Substitutions in a minibinder against a Mut7-C RNAse domain

The surface this binder covers spans helices, loops and an exposed strand, with aromatic and aliphatic patches lying among many arginines. It belongs to a Mut7-C RNAse domain-containing protein from Desulfosarcina.

The target sequence is: MKRNFRFATDATLGKLARHLRTAGFDTCCAPQGAQDDFWHTLDPKRIILTRTRALRLRYKDRNPVFIRENDPWRQFLQVVRELKIVADDLRLFRRCLVCNRKLHDVDRQTVKGRVPDYVWQRHARFRTCDRCRRLYWAGSHPGRMEKRMAAIFSTQPRKRSDDCETT

The starting minibinder, 63 residues long, is: MAYKLEGPENFDVYLLNDGRFRVYDKKTKKSEILTYDEFEEFADEHPSDFFFGSYMFSFKQVN

Structure prediction before any mutation:
């Protein structure tokens, strides 16, 4: 069974929310000044991430993760460590960084002229957000991605790419 | 025409028509032109601004 982490950040953690979306996690971000109705209507399975002591204490029964790191990269690493997230939990290239919606494949020919020519020529696969219409492409250097994943998860075992065998 | 990459707060990053990147460092106020491969390495070295390196970016046309 693959875990499906879902998050809600307070308004001070917008960069962390973007990083979590890049990693493929459904992450909503509370608006600045969010009232109790935002937090009370939150799906109980969403994990609250906050830097605010008041919010941590008010929603103590939700077991929020209190974010101690100041740097967004280190905030992401704190979340990974505390929740024991492993490489197999990530879903890169799947979620819009801005809208939090799932991305959809787009025909490469329809992308021509909508991205720089060099990018179109270099990359074969593009995805789009159907809300904001942003275009995304994945990097072409698997070795660099492997190094970054190893740096994030150096002490945690990762399942091989055979995870795709379940399709 | 120019394309500005979205994401980084400490850098303004423009993708040029020839596939190179112009990177402006907001703290030092210095610019550098990088090849595509050099930019991917640069992004990997700045994870706070380029989480997962250059693996997943969006851009906006700015003109």
């Amino acid at each position: 069974m693959k875990r499906n982490f879902r998050f809600a950040t307070d308004a001070t953690l917008g960069k962390l929310a973007r990083h979590l979306r890049t990693a493929g996690f459904d992450t909503c971000c509370a608006p600045q000044g969010a009232q109790d109705d935002f937090w009370h209507t939150l799906d109980p399975k969403r994990i609250i991430l906050t830097r605010t002591r008041a919010l941590r204490l008010r929603y103590k029964d939700r077991n929020p993760v209190f974010i101690r790191e100041n740097d967004p990269w280190r905030q992401f690493l704190q979340v990974v460590r505390e929740l024991k997230i492993v490489a197999d939990d990530l879903r890169l290239f799947r979620r819009c960084l801005v809208c939090n919606r799932k991305l959809h494949d787009v025909d490469r020919q329809t992308v021509k002229g909508r991205v720089p020519d060099y990018v179109w020529q270099r990359h074969a696969r593009f995805r789009t957000c159907d809300r904001c219409r942003r275009l995304y492409w994945a990097g072409s250097h698997p070795g660099r991605m492997e190094k970054r994943m190893a740096a994030i998860f150096s002490t945690q075992p990762r399942k091989r790419s055979d995870d795709c065998e379940t399709t | 025409m120019a394309y500005k990459l979205e994401g980084p707060e400490n850098f303004d990053v423009y993708l040029l028509n020839d596939g190179r990147f112009r990177v402006y460092d907001k703290k030092t106020k210095k610019s550098e032109i990088l090849t595509y491969d050099e930019f991917e390495e640069f992004a990997d070295e700045h994870p706070s601004d380029f989480f997962f390196g250059s693996y997943m970016f969006s851009f906006k046309q700015v003109n």

All structures here are computer models, and all effects on binding are predicted from them, not measured. Each design is built on, and compared with, the best so far, called the reference. Residues belong to the binder unless identified as the target's.

What happens when the starting design takes F52L, S54I and F59G together? Predicted binding is stronger, and this design becomes the reference. Loop residue 52 keeps target I152 but trades its other partners for target W73, R148 and M149. On strand 4, a serine that only grazed the target becomes an isoleucine resting against target T22, F93 and A138. G59 gives up the phenylalanine's contacts with target V115 and W137. Covering more nonpolar surface at 54 may help, but the three effects cannot be separated.

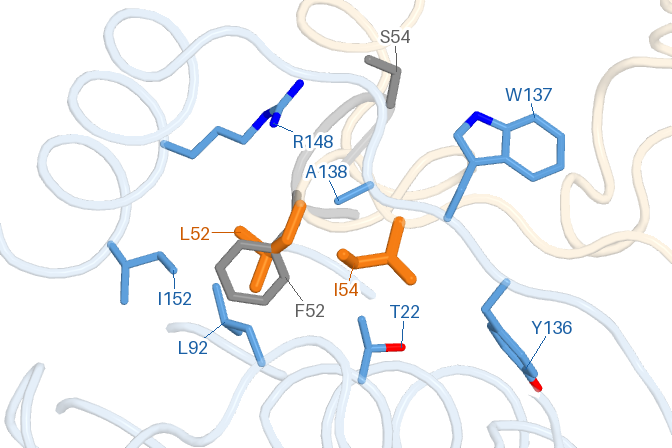
F52L and S54I near target T22, A138 and I152, with old side chains gray, new ones orange and target residues blue. Each close-up shows one of several predicted models, with close polar atoms joined by dashes; the description keeps to bonds found in a majority of the models.

How does the binder respond to Y3L, E9P and F51G? It underperforms in silico. Of target R114, V115 and P116, L3 retains only the valine, and P9 cannot keep the salt bridge to target K15. G51 removes a ring that lay against target H19, T22, W73 and F76. Any of these loop changes could be responsible.

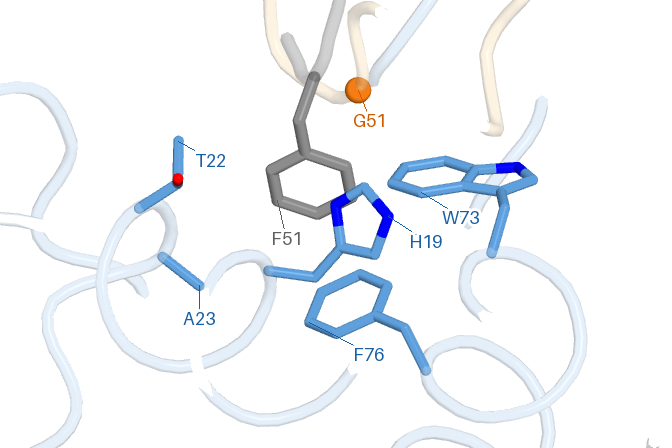
F51G beside target H19, T22, W73 and F76.

Does it matter if isoleucine becomes its isomer, in I54L? The substitution is predicted to be tolerated, with no clear change, so the reference stays. Leucine still meets target T22 and F93 and exchanges target A138 for Y136. In this setting, the patch appears to accept either aliphatic shape.

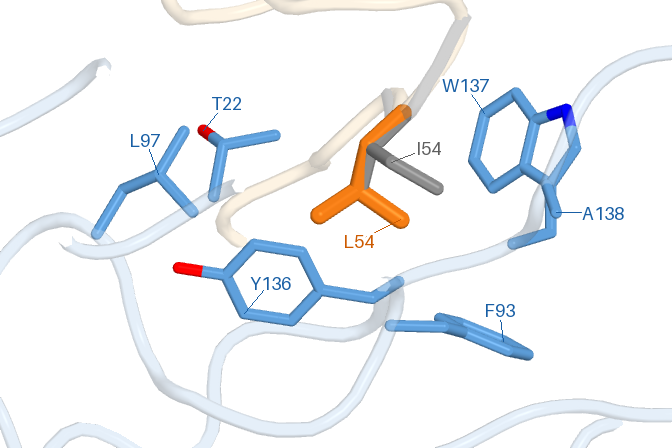
I54L among target T22, F93, Y136 and A138.

What about Y3R, E40Q and P47A? This design is expected to be a far weaker binder. Modelling cannot place it reliably, so we have only the old contacts to reason from. Y3 lies along target R114 to P116, E40 on helix 1 pairs with target R144, and loop residue P47 sits against target W73. Adding a positive charge and removing a negative one may suit this arginine-rich surface poorly.

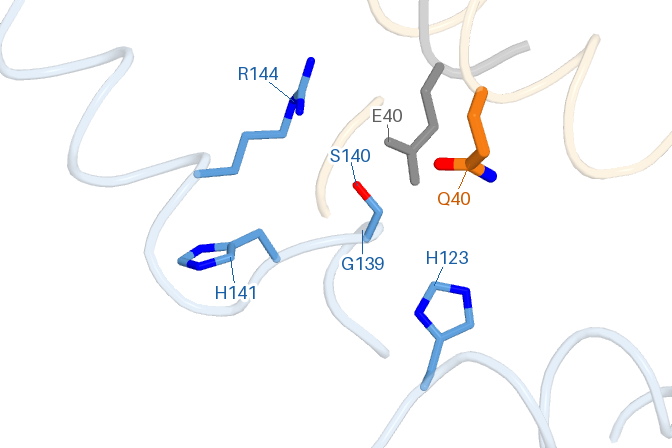
E40Q near target G139, S140 and R144.

Suppose the only substitution is E9Q: what follows? Predicted binding is weaker. Glutamine still touches target K15, but the salt bridge is gone. Since the two side chains are nearly the same size, the charge is probably what counts.

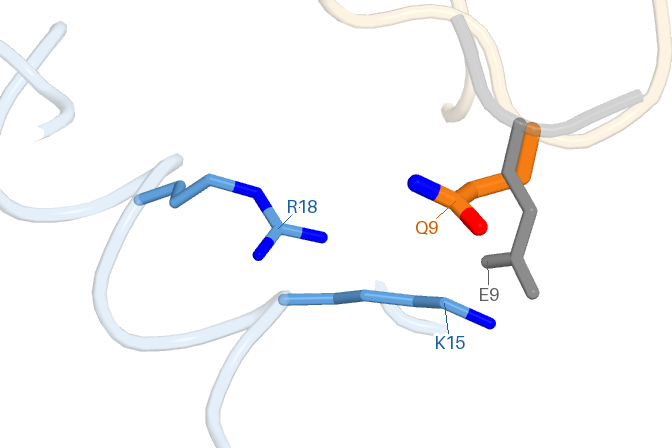
E9Q with target K15 and R18.

What does Y55L do on strand 4? It is predicted to be damaging. The backbone hydrogen bond and side-chain contact with target W137 survive, but contact with target G139 disappears, and L5 also loses touch with target W137. The broad ring may fill this space better than leucine can.

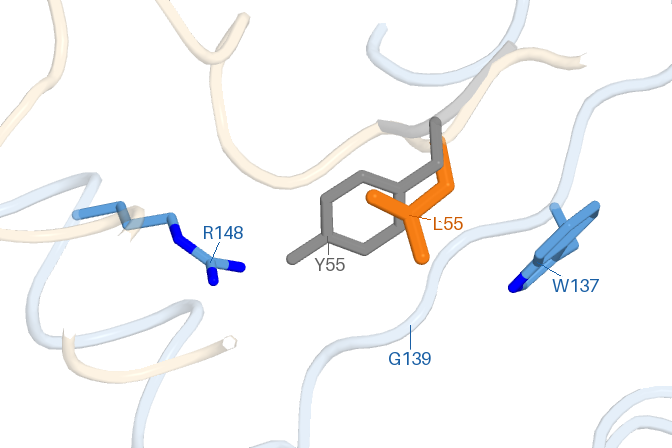
Y55L beside target W137 and G139.

And one residue along, with M56V? Predicted binding is about the same, and the reference keeps methionine. Valine holds on to target L97, R134 and Y136 while losing target V98, which suggests that a shorter nonpolar side chain does most of the job.

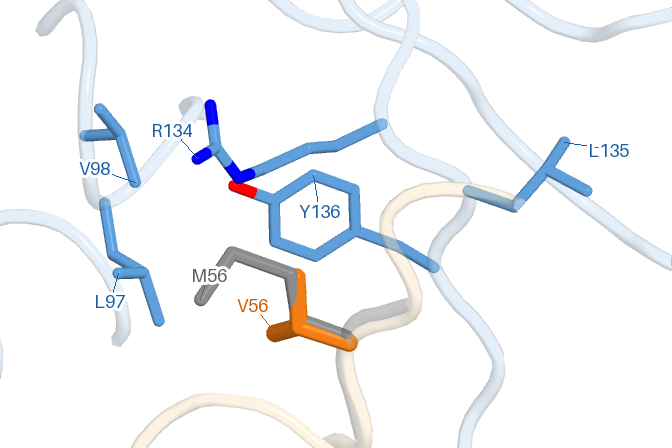
M56V among target L97, V98, R134 and Y136.

How does S48H fare? It underperforms in silico. In the reference, this loop serine hydrogen-bonds to target D71 and the backbone of target W73, while its own backbone bonds to target H19. Histidine keeps only a contact with target P72, perhaps because it is too bulky for that polar network.

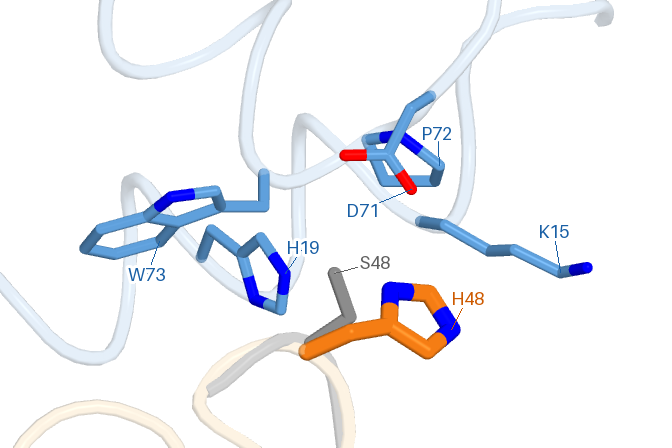
S48H near target H19, D71, P72 and W73.

What would you expect from L16Y, on strand 1? Predicted binding is far stronger, and the substitution is carried forward in a new reference. Both leucine and tyrosine merely brush target P116, so direct contact does not explain the gain. Elsewhere, Y3 gains hydrogen bonds to the backbone of target G113 and V115, and N17 gains one to that of target D117, although some contacts go, including the salt bridge from E40 to target R144. The tyrosine may act indirectly, by settling the binder against this stretch of the target.

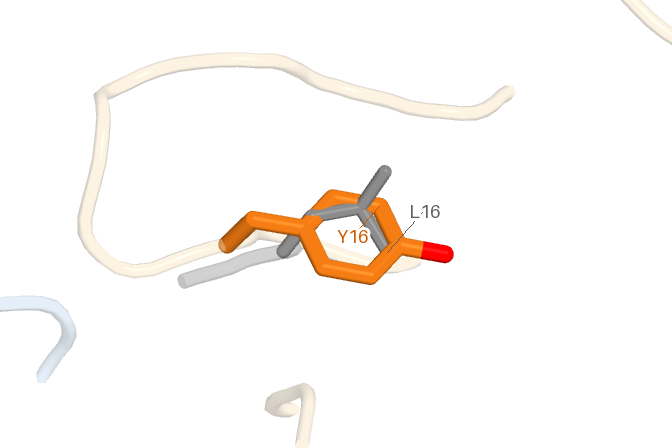
L16Y, with no target residue close enough to be drawn.

What is the effect of F51Q? The design is expected to be a weaker binder. In the current reference, the ring touches target R18, H19, T22 and L97, whereas glutamine reaches only the last two. A flat, nonpolar face seems better suited to covering this target helix.

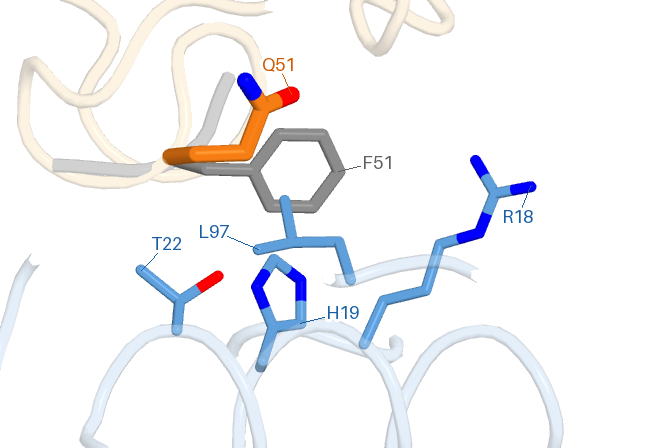
F51Q against target R18, H19, T22 and L97.

Where do L5I, D44A and P47L take the design? Predicted binding is much weaker. I5 still meets target W137, but A44 forfeits salt bridges from helix 1 to target R144 and R148, and L47 leaves target W73. Y3 also loses part of its hold. The lost charge pairs and proline contact are plausible causes, though neither is isolated here.

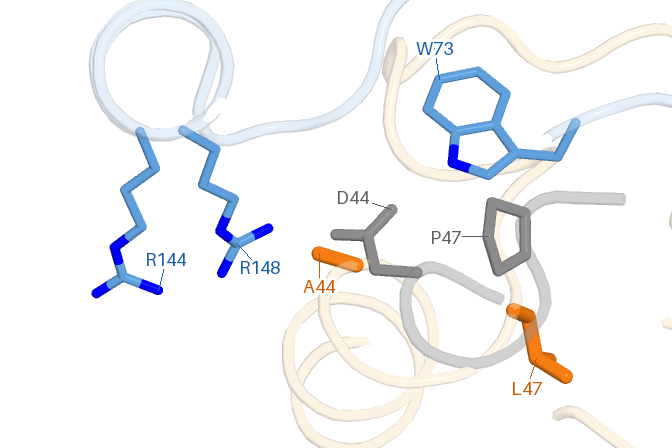
D44A and P47L with target W73, R144 and R148.

What comes of combining N17D, P47F and G59F? The combination is predicted to be severely damaging, and the binder shifts on the target. D17 keeps its backbone bond with target Y118, but sets a negative charge beside target D117, whose backbone the asparagine had bonded. F47 loses target W73, while F59 gains target W137. Charge repulsion and a loop without its proline may both contribute.

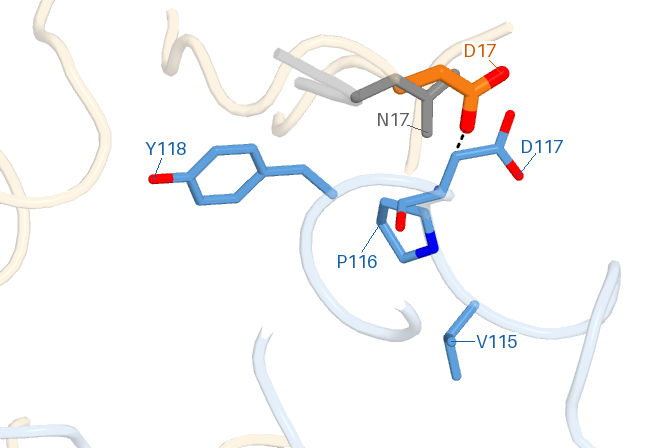
N17D beside target P116, D117 and Y118.

How about I54L with G59W and K60V? This design underperforms in silico by a wide margin. Residue 54 loses its contacts with target F93, Y136 and A138, W59 reaches target W137, and residue 60 has no lasting contact either way. Because I54L alone is tolerated in an earlier reference, the trouble probably involves its companions or the changed context.

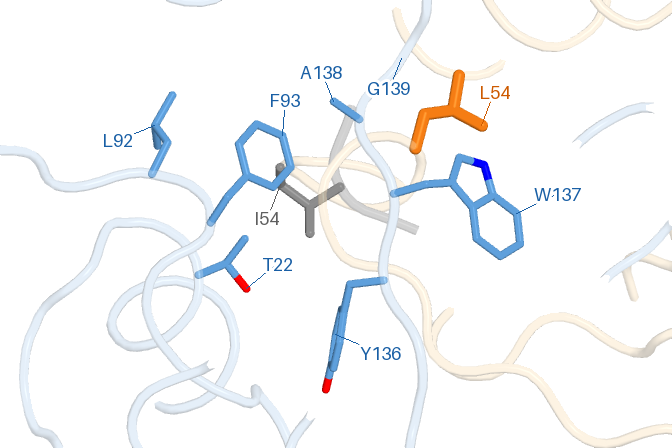
I54L near target F93, Y136 and A138.

What does one added hydroxyl do, in F57Y? Predicted binding is weaker. This strand 4 residue keeps its backbone bond with target L135 and its contact with target W137, but loses target V115 and P116. Y3 also loses its hydrogen bonds to that target loop. The polar tip may be hard to accommodate in so nonpolar a spot.

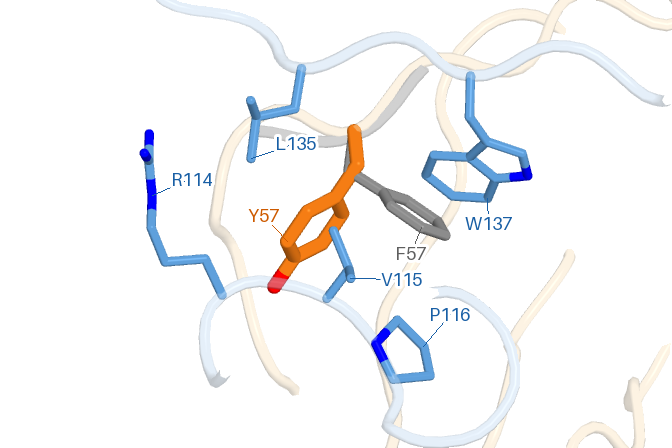
F57Y among target V115, P116, L135 and W137.

How does P47S behave on its own? It is predicted to be damaging. Serine touches target W73 just as proline does, so the contacts offer little explanation. Proline restricts the backbone, and the loop may depend on that stiffness.

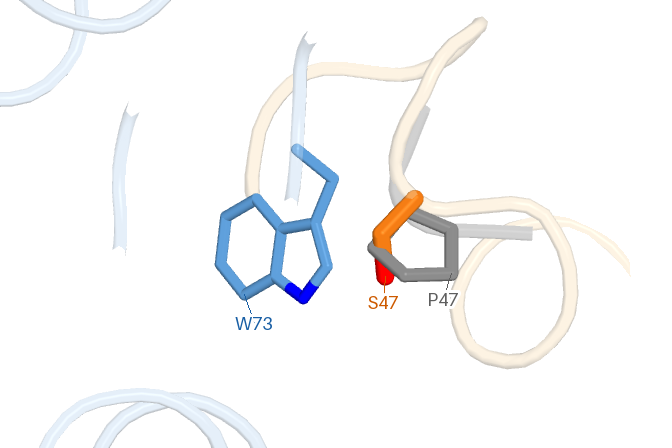
P47S next to target W73.

What if position 57 turns aliphatic, with F57I? The substitution is predicted to be advantageous and joins the reference. Isoleucine preserves the backbone bond with target L135 and the contacts with target V115 and W137, while dropping target P116. No new contact accounts for the gain. Side chains that branch close to the backbone favor strands, so it may steady the pairing with the target.

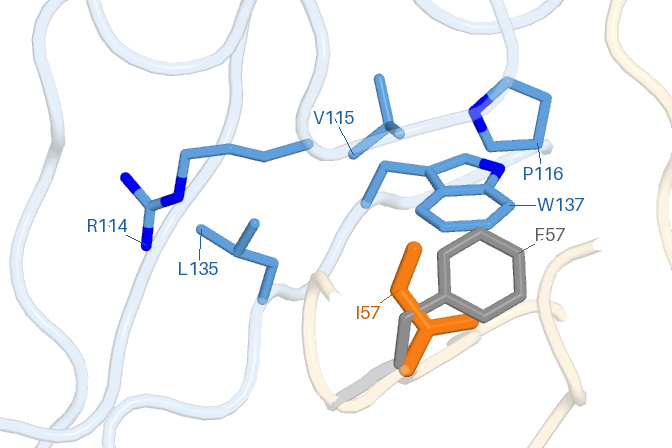
F57I among target V115, P116, L135 and W137.

What results from G7Y, F50N and Y55W together? The design is expected to be a far weaker binder. Y7 gains contacts with target R18, L97 and V98, residue 50 remains marginal, and W55 keeps its pairing with target W137. On helix 1, however, Y36 loses its contacts with target R122 and H123, including a hydrogen bond. Added bulk in one place may pry the interface open in another.

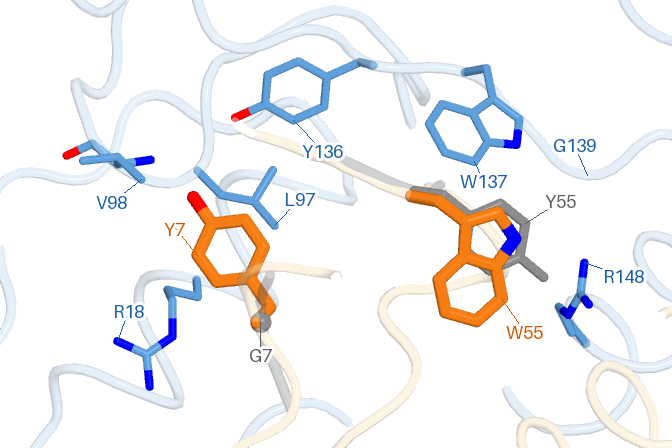
Y55W and G7Y with target R18, L97, V98 and W137.

How does a charge at position 56, M56E, work out? It underperforms in silico. Glutamate forms salt bridges with target R18 and R134 and a hydrogen bond with target Y136, but abandons target L97 and V98. Given that valine is tolerated here, nonpolar contact seems worth more than these new polar bonds, which must compete with water.

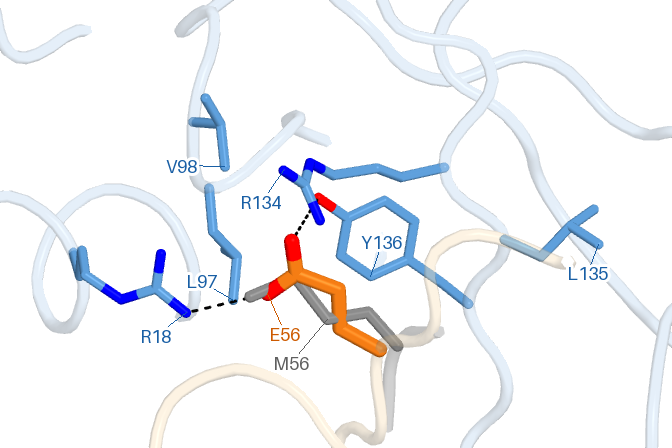
M56E among target R18, L97, V98, R134 and Y136.

What does G59W do by itself? Predicted binding is weaker. Glycine only skims target R114 and L135, whereas tryptophan leans on target R114. That added contact does not explain the decline, but the loop may need glycine's flexibility or small size.

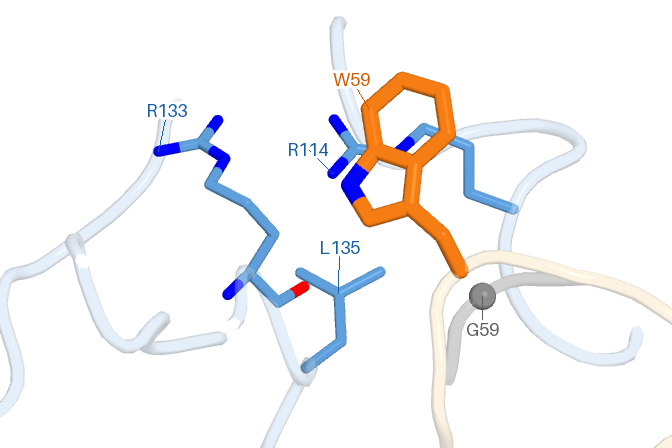
G59W near target R114, R133 and L135.

The best design overall carries L16Y, F52L, S54I, F57I and F59G, and is expected to be a far stronger binder than the start. Its sequence is: MAYKLEGPENFDVYLYNDGRFRVYDKKTKKSEILTYDEFEEFADEHPSDFFLGIYMISGKQVN

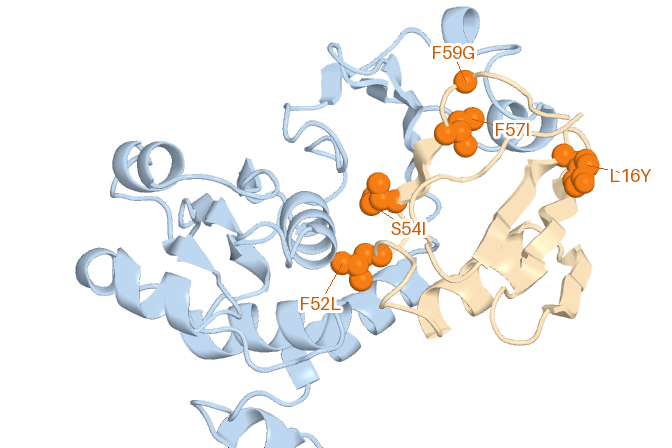
The whole final complex, with the target pale blue, the binder pale orange and the side chains that differ from the start as orange spheres.

So what does this target want? The predictions favor a binder whose backbone at G53, Y55 and I57 pairs with target G139, W137 and L135. Around that pairing they favor mostly nonpolar side chains: phenylalanine at 51, isoleucine or leucine at 54, tyrosine at 55, methionine or valine at 56, and isoleucine at 57. L52 adds further packing, though its separate contribution is unknown.

Farther out, the favored design uses Y3, N17, Y36 and S48 for hydrogen bonds, and acids at 6, 9, 37, 40 and 44 to meet the target's lysine and arginines. Among those acids, only E9 is tested alone. Tyrosine at 16, proline at 47 and glycine at 59 are also preferred, perhaps for the shape they give the binder. The predictions argue against removing the charge pairs, placing an acid beside target D117, putting polar groups at 51, 56 or 57, and adding bulk at 48 or 59.